# Tuning a nanobody against a YdhG-like protein

The surface this nanobody covered on its target, a YdhG-like domain-containing protein from Shimia, consisted of helices and their neighbouring loops. It mixed exposed hydrophobic side chains with polar and charged ones.

Target sequence: MPPKYPSDIETTIAGWPEAAKTCFHALRKVIFQTAASNSAVGTLEEVLKWGEPSFLTSQTRSGTTLRISWKPKTPDEIGVFVICRTDMLKQVRALYPEAFRYEGTRAAYLPLSHPIPEEAVAYLAMRAQTYHLETR

Starting nanobody: DVQLQESGGGLVQAGGSLRLSCAASGSILDIRVMGWWRQAPGKEREFVARIPKGGKILLADSVKGRFTISIDSAENTLALQMNRLKPEDTAVYYCFAVGNLFYWGQGTQVTVSS

Computed backbone of the complex, before any changes:
């Protein structure tokens, strides 16, 4: 079970359309479930970064930050953002080319009108949460 | 942890065939997807193929019709059959596996001479 929203997260998303809140909750559930399935990730820290809900591996430092945002300029989509210095979205796109609308190296957008692609979201979350643990 | 060991690389003339194998060992019960990446000198790594449990095989457009990916589940072995090889296929081929982490092997060199 994902933890309750921190109050600043709850306040931030209160202004979003209901469809965007529904998608945020679904994304959040997968993000926490993915972390829980791997003890190397530890407990995620859920905070605002630049005013946007963000998920950090602060306890273990196993990965990089995921950010979720809805913007009025693109009202029919919700965005999942990764840090810009990685090829993470290129690798996600390679395995799930149709799961997201990819923009640049850092943004993966989803329509509010459809269920989230849970497998692709879990993969993206795993890659972010374990970015520093990838081994060869 | 998952360990991946590639084999089957080598030198082949254009138009020839090679079969790559990747043996997976360790904590393999949670692996959901396996596949192949390749990297030529001075180039970014390039997706080749993946095969998920219960899902759709995906091949890169550059290899469709020439490469076939398969898993022998009894031996936990991933294979890549490469036919009608071209010099452009020259690269180090890496097996990958997706589970609780992204795992990849040491790579096996494939060289296609003209």
């Amino acid at each position: 079970m994902p933890p309750k929203y921190p109050s600043d997260i709850e306040t931030t998303i209160a202004g979003w359309p209901e469809a965007a809140k529904t998608c945020f909750h679904a994304l959040r559930k997968v993000i926490f479930q993915t972390a829980a399935s791997n003890s190397a990730v530890g407990t995620l820290e859920e905070v605002l970064k630049w005013g946007e809900p963000s998920f950090l591996t602060s306890q273990t430092r196993s990965g990089t930050t995921l950010r979720i945002s809805w913007k009025p300029k693109t009202p029919d989509e919700i965005g999942v953002f990764v840090i810009c210095r990685t090829d993470m979205l290129k690798q996600v796109r390679a395995l799930y080319p149709e799961a997201f609308r990819y923009e640049g190296t850092r943004a993966a957008y989803l329509p509010l009108s459809h269920p989230i692609p849970e497998e692709a979201v879990a993969y993206l979350a795993m890659r972010a949460q374990t970015y520093h643990l990838e081994t060869r | 942890d998952v360990q991946l060991q590639e084999s089957g690389g080598g030198l082949v003339q254009a138009g020839g065939s090679l079969r790559l194998s990747c043996a997976a060992s360790g904590s393999i019960l949670d692996i959901r997807v396996m596949g192949w990446w390749r990297q030529a000198p001075g180039k970014e790594r390039e997706f080749v193929a993946r095969i998920p449990k219960g899902g759709k095989i995906l091949l890169a457009d550059s290899v469709k019709g020439r490469f076939t990916i398969s898993i022998d589940s009894a031996e936990n072995t991933l294979a890549l059959q490469m036919n009608r090889l071209k010099p452009e296929d020259t690269a180090v081929y890496y097996c990958f596996a997706v589970g609780n982490l992204f795992y990849w092997g040491q790579g096996t060199q494939v060289t296609v001479s003209s």

Residues are numbered sequentially along each chain, without an antibody numbering scheme. All structures and effects on binding were computed rather than measured.

At the start, binder W37, F47, R50 and F96 gathered around target Q91, A94 and L95, while binder E44 and R45 formed salt bridges with target K90 and D87. The CDR3 loop reached across target N38, Y123, R127, T130 and L133. Each variant was built on the template, meaning the best design so far.

## 1. N100G

N100G made the nanobody a far poorer predicted binder. In CDR3, N100 had rested against target N38 and hydrogen-bonded to it through the backbone. The variant could not be placed reliably on the target, perhaps because glycine loosened the loop in this background.

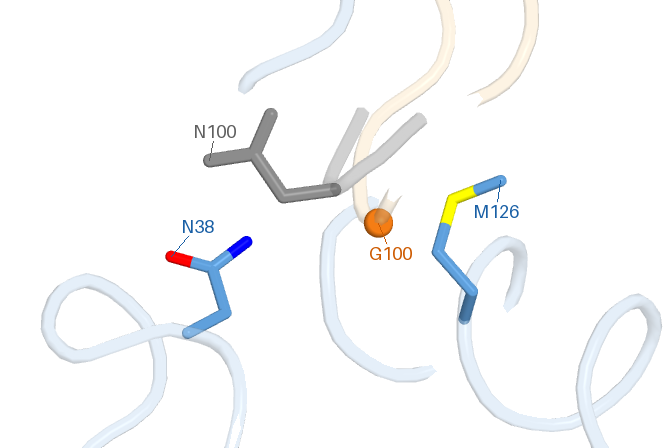
N100G is overlaid on the earlier pose, with the old side chain gray, the new residue orange, and target N38 and M126 blue. Dashes in these pictures mark polar contacts in a single prediction; some don't hold up in repeat predictions, and the text doesn't count them.

## 2. F96Y/N100L/L101M

Predicted affinity fell sharply with F96Y/N100L/L101M. Binder F96 had touched target L95, N100 had met target N38, and L101 had lain against target T130 and L133. With no dependable model of the new complex, the loss could not be assigned to one mutation.

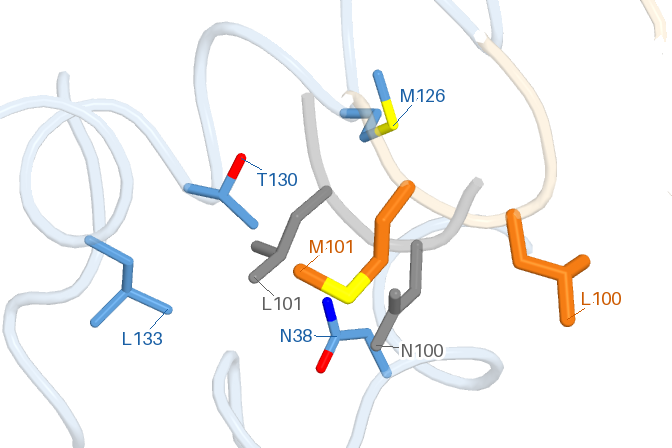
L101M and N100L are shown with target N38, M126, T130 and L133.

## 3. V98M/N100Y/F102I

V98M/N100Y/F102I was predicted to be strongly deleterious. The original residues had contacted target Y123, N38, and the R127 and E134 pair, respectively. Larger side chains at 98 and 100 may have fitted badly, but the binding geometry was too uncertain to tell.

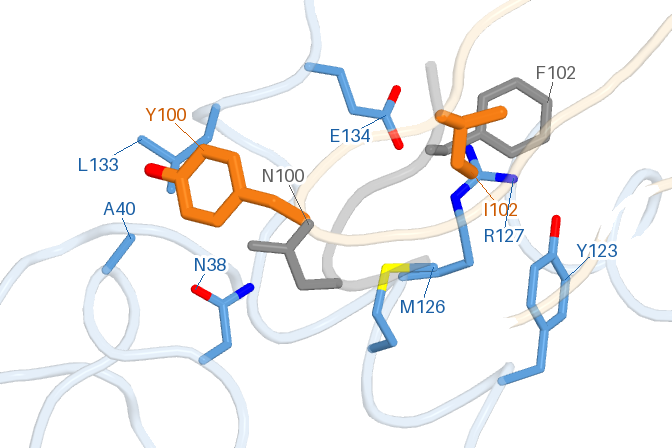
F102I and N100Y appear with target N38, Y123, R127 and E134.

## 4. L58Y/F96G/L101I

With L58Y/F96G/L101I, predicted affinity was much lower. Binder L58 had leaned on target P97, and L101 on target T130 and L133, while F96G removed a ring that had covered target L95. Disrupted hydrophobic packing was a plausible cause, although no trustworthy pose emerged.

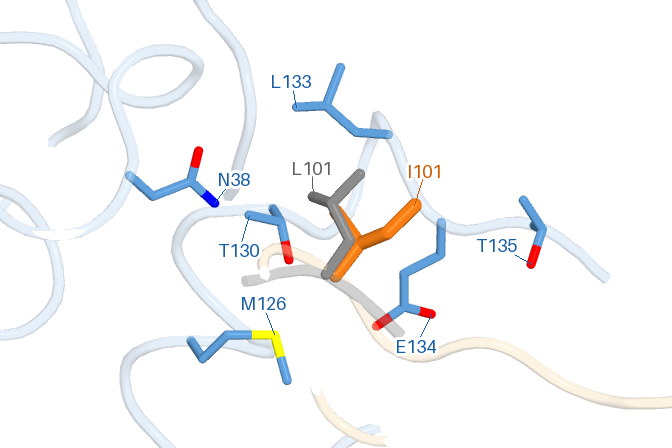
L101I is shown near target M126, T130 and L133.

## 5. R50D/F96Y/Y103W

R50D/F96Y/Y103W gave a much poorer predicted binder. Binder R50 and F96 had both touched target L95, whereas Y103 only grazed target T135. Aspartate cannot donate the hydrogen bond that R50 made to the L95 backbone, which may have contributed, but the new contacts were unresolved.

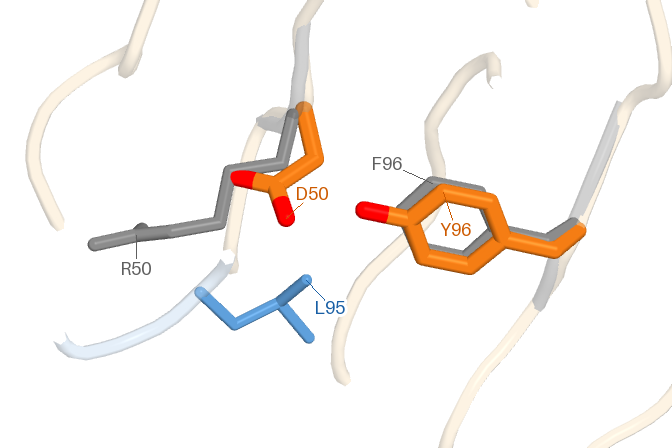
R50D and F96Y are overlaid on the earlier pose beside target L95.

## 6. G54S

G54S lowered predicted affinity. This CDR2 glycine had made no lasting contact with the target, yet the serine variant lacked a reliable pose. The contacts did not explain the result.

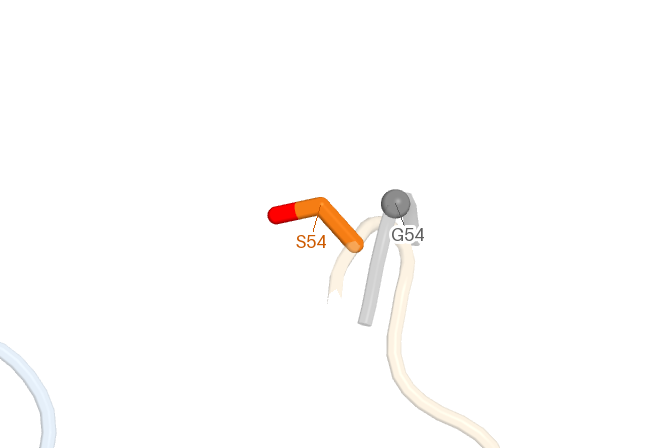
G54S is shown with no target residue close enough to draw.

## 7. N100R

N100R was predicted to be neutral. Arginine preserved the contacts with target N38 and added hydrogen bonds to N38 and S39, while binder Y103 and W104 engaged target T135. Such polar bonds compete with water, which may explain the lack of gain. The starting design remained the template.

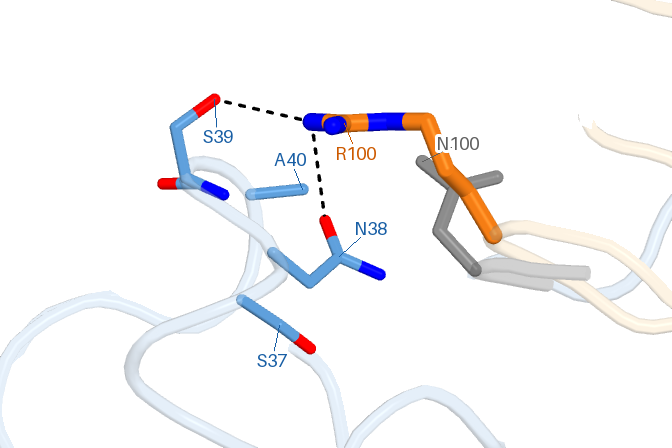
N100R appears beside target S37, N38, S39 and A40.

## 8. P52T

P52T increased predicted affinity and was carried forward. Neither residue contacted the target steadily at this stage, so the benefit was probably indirect, perhaps from freeing the CDR2 backbone of proline's constraint. Binder L58 gained packing against target L95 as R50 lost it, and binder Y103 and W104 gained contacts with target T135.

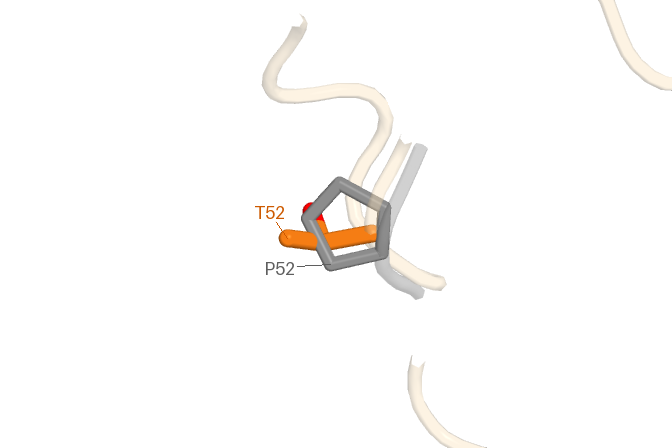
P52T is shown without target residues, none being near enough.

## 9. V33I

V33I produced a better predicted binder, which became the template. This CDR1 valine had only brushed target L95 and Y96. Isoleucine, one carbon larger, settled against L95, suggesting that it filled a small hydrophobic gap.

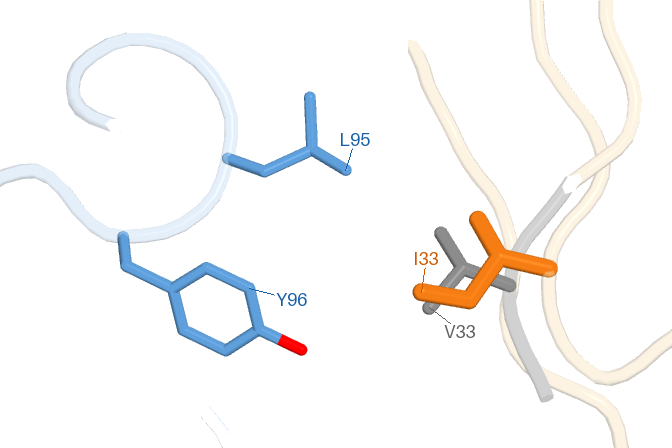
V33I is shown beside target L95 and Y96.

## 10. F96Y/G99A/F102L

Predicted affinity decreased with F96Y/G99A/F102L. Binder Y96 still touched target L95, while A99 lost glycine's faint contact with target M126. Binder L102 stayed against target R127 and E134 but lacked the backbone hydrogen bond F102 had made to target T135. Binder Y103 and W104 also lost contacts with T135, so that edge may have loosened.

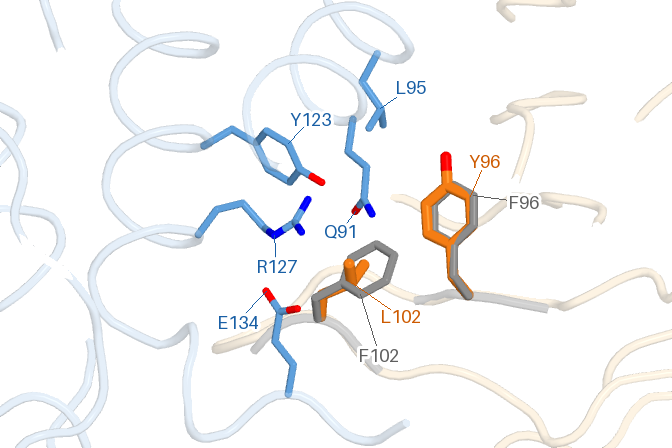
F102L and F96Y appear with target L95, R127 and E134.

## 11. G54S/N100G/F102Q

G54S/N100G/F102Q was predicted to be beneficial, and all three mutations entered the template. Binder S54 made no steady contact, and G100 kept only the backbone hydrogen bond to target N38. Where F102 had laid a nonpolar ring against target R127 and E134, Q102 hydrogen-bonded to target Q91, Y123 and R127. This polar match may have outweighed the contacts lost at target T135. Notably, the other two mutations had each been predicted to harm the starting design.

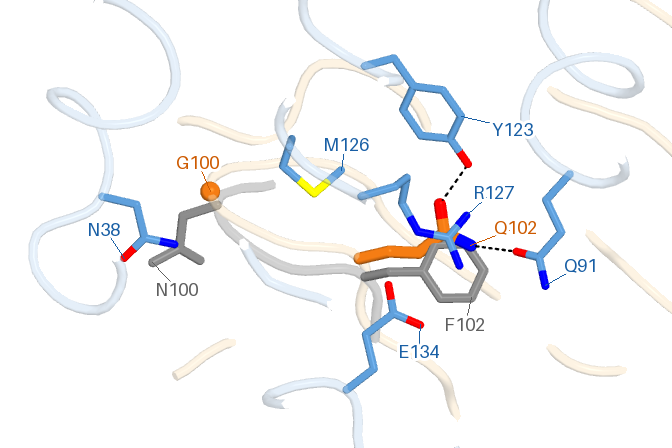
F102Q and N100G are shown with target N38, Q91, Y123 and R127.

## 12. Q102F

The reversion Q102F sharply reduced predicted affinity. It removed the amide that had bonded to target Q91, Y123 and R127, and the complex could no longer be modelled with confidence. This single change showed that, alongside S54 and G100, glutamine was strongly preferred to phenylalanine.

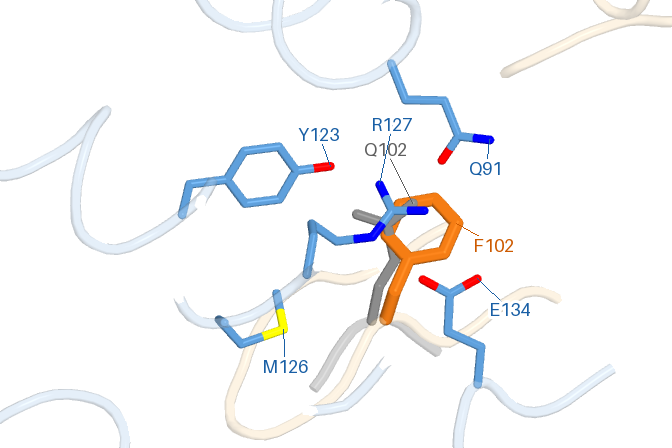
Q102F appears among target Q91, Y123 and R127.

## 13. I28V/L29S/G99K

I28V/L29S/G99K left predicted affinity about the same and was not kept. Binder positions 28 and 29 stayed off the interface, and K99 merely skimmed target M126, as glycine had. Binder W37 gained contact with target L95, while R45 lost a hydrogen bond to target K90 and W104 lost packing against target R136.

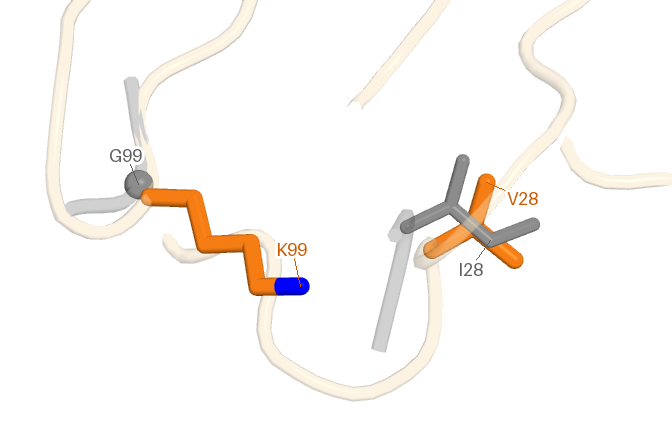
G99K and I28V are shown with no target residue in drawing range.

## 14. I28V

Alone, I28V was also predicted to be neutral, and the template stood. Neither side chain engaged the target consistently, so trimming a carbon presumably cost little.

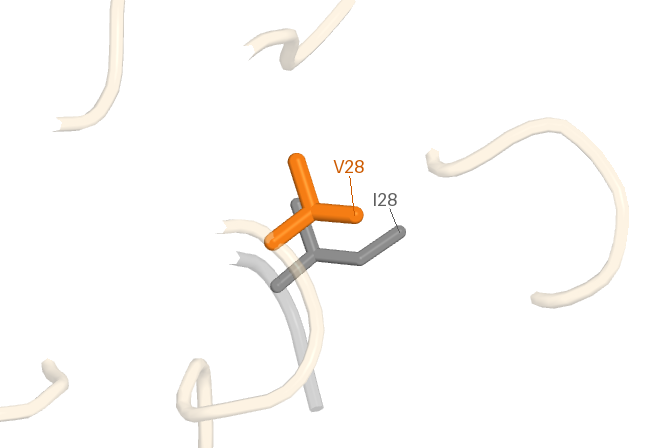
I28V is shown with no target residue near enough to include.

## 15. R32F/G99K/Q102D

Predicted affinity rose with R32F/G99K/Q102D, making this the template. Binder R32 had lacked a steady partner, but F32 nestled against target E119, A122, Y123 and M126. D102 gave up glutamine's hydrogen bond to target Q91, kept one to target Y123 and formed a salt bridge with target R127. K99 made no lasting contact.

Elsewhere, binder I33 reached target Y123 and S54 hydrogen-bonded to target E119, while binder R45 lost its links to target D87 and K90, and F47 left target A94. The aromatic packing and the charge pair were both plausible contributors, but neither was tested alone.

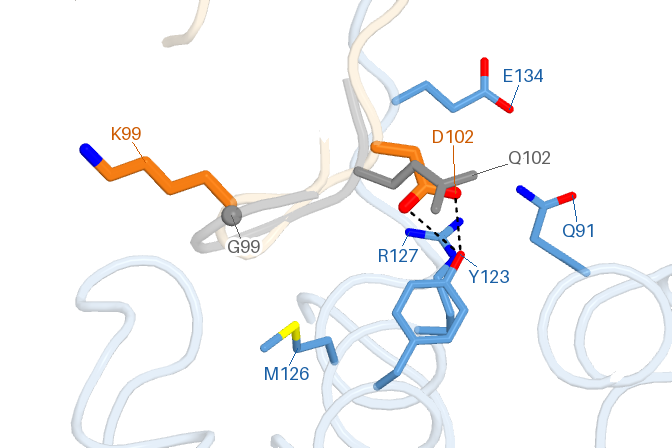
Q102D and G99K are shown with target Q91, Y123, M126 and R127.

## 16. S54N

S54N made little difference to predicted affinity and was not adopted. Asparagine retained serine's hydrogen bond to target E119 and added some packing, suggesting that either small polar side chain could serve.

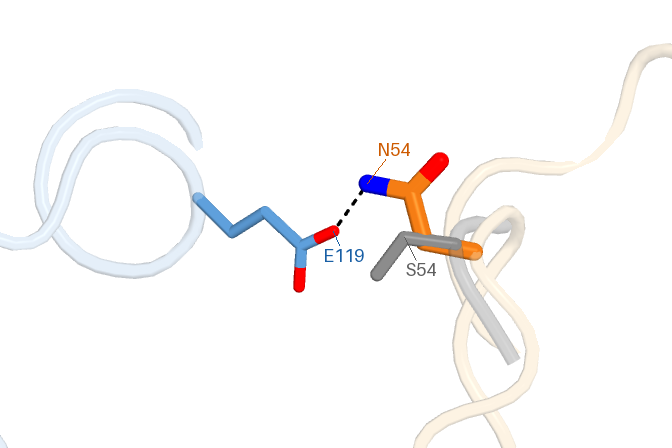
S54N appears beside target E119.

## 17. F32Y/G100T/L101E

F32Y/G100T/L101E yielded a far poorer predicted binder. Binder Y32 only skirted the patch F32 had occupied, and E101 lost leucine's close fit against target T130 and L133. T100 engaged target N38 more firmly than glycine had, but binder I33 and S54 lost contact with target Y123 and E119, respectively. The added hydroxyl and charge may have been costly to bury, though their effects were not separated.

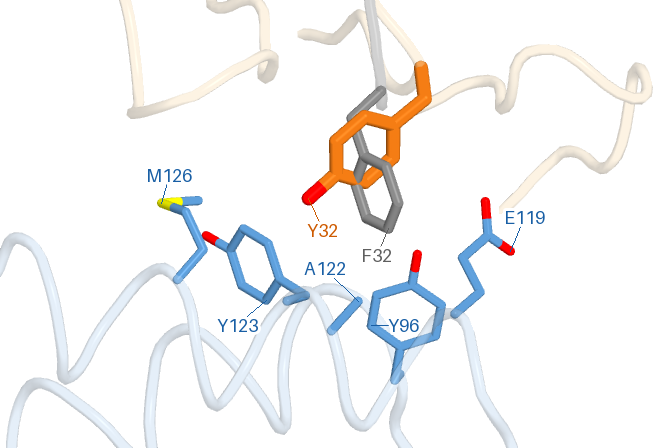
F32Y is shown with target Y96, E119, A122, Y123 and M126.

## The final design and what the target favors

The best design was variant 15, a far better predicted binder than the start, with a confidently modelled interface. It carried R32F/V33I/P52T/G54S/G99K/N100G/F102D.

Final sequence: DVQLQESGGGLVQAGGSLRLSCAASGSILDIFIMGWWRQAPGKEREFVARITKSGKILLADSVKGRFTISIDSAENTLALQMNRLKPEDTAVYYCFAVKGLDYWGQGTQVTVSS

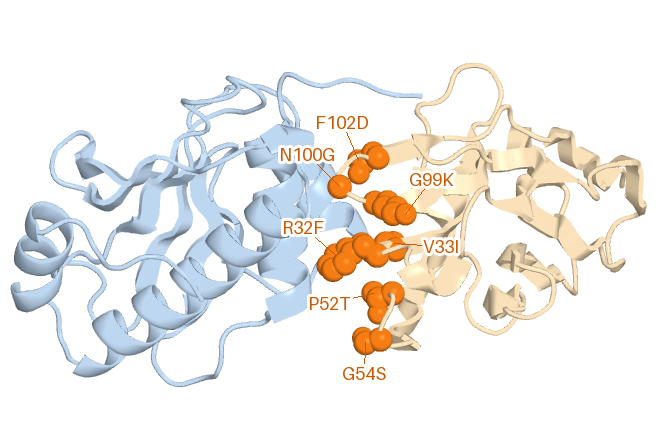
The final complex shows the target in pale blue and the binder in pale orange, with side chains that differ from the start as orange spheres.

The predictions favored hydrophobic cover from target A94 to P97, supplied by binder I33, W37, F47, L58 and F96. Beside it, binder R50 donated a hydrogen bond to the target L95 backbone, and E44 paired with target K90. Binder F32 and V98 provided nonpolar packing around target Y123, as L101 did at target T130 and L133.

Polar sites favored matching partners: glutamine or aspartate at binder position 102 for target Y123 and R127, and small hydrogen-bond donors at binder 52 and 54 for target E119.

The clearest thing to avoid was restoring phenylalanine at 102 once S54 and G100 were present. Every variant altering binder R50, F96 or L101 also had lower predicted affinity, although each carried other mutations. Finally, context mattered: G54S and N100G were unfavorable alone in the starting design, yet both belonged to the best predicted binder.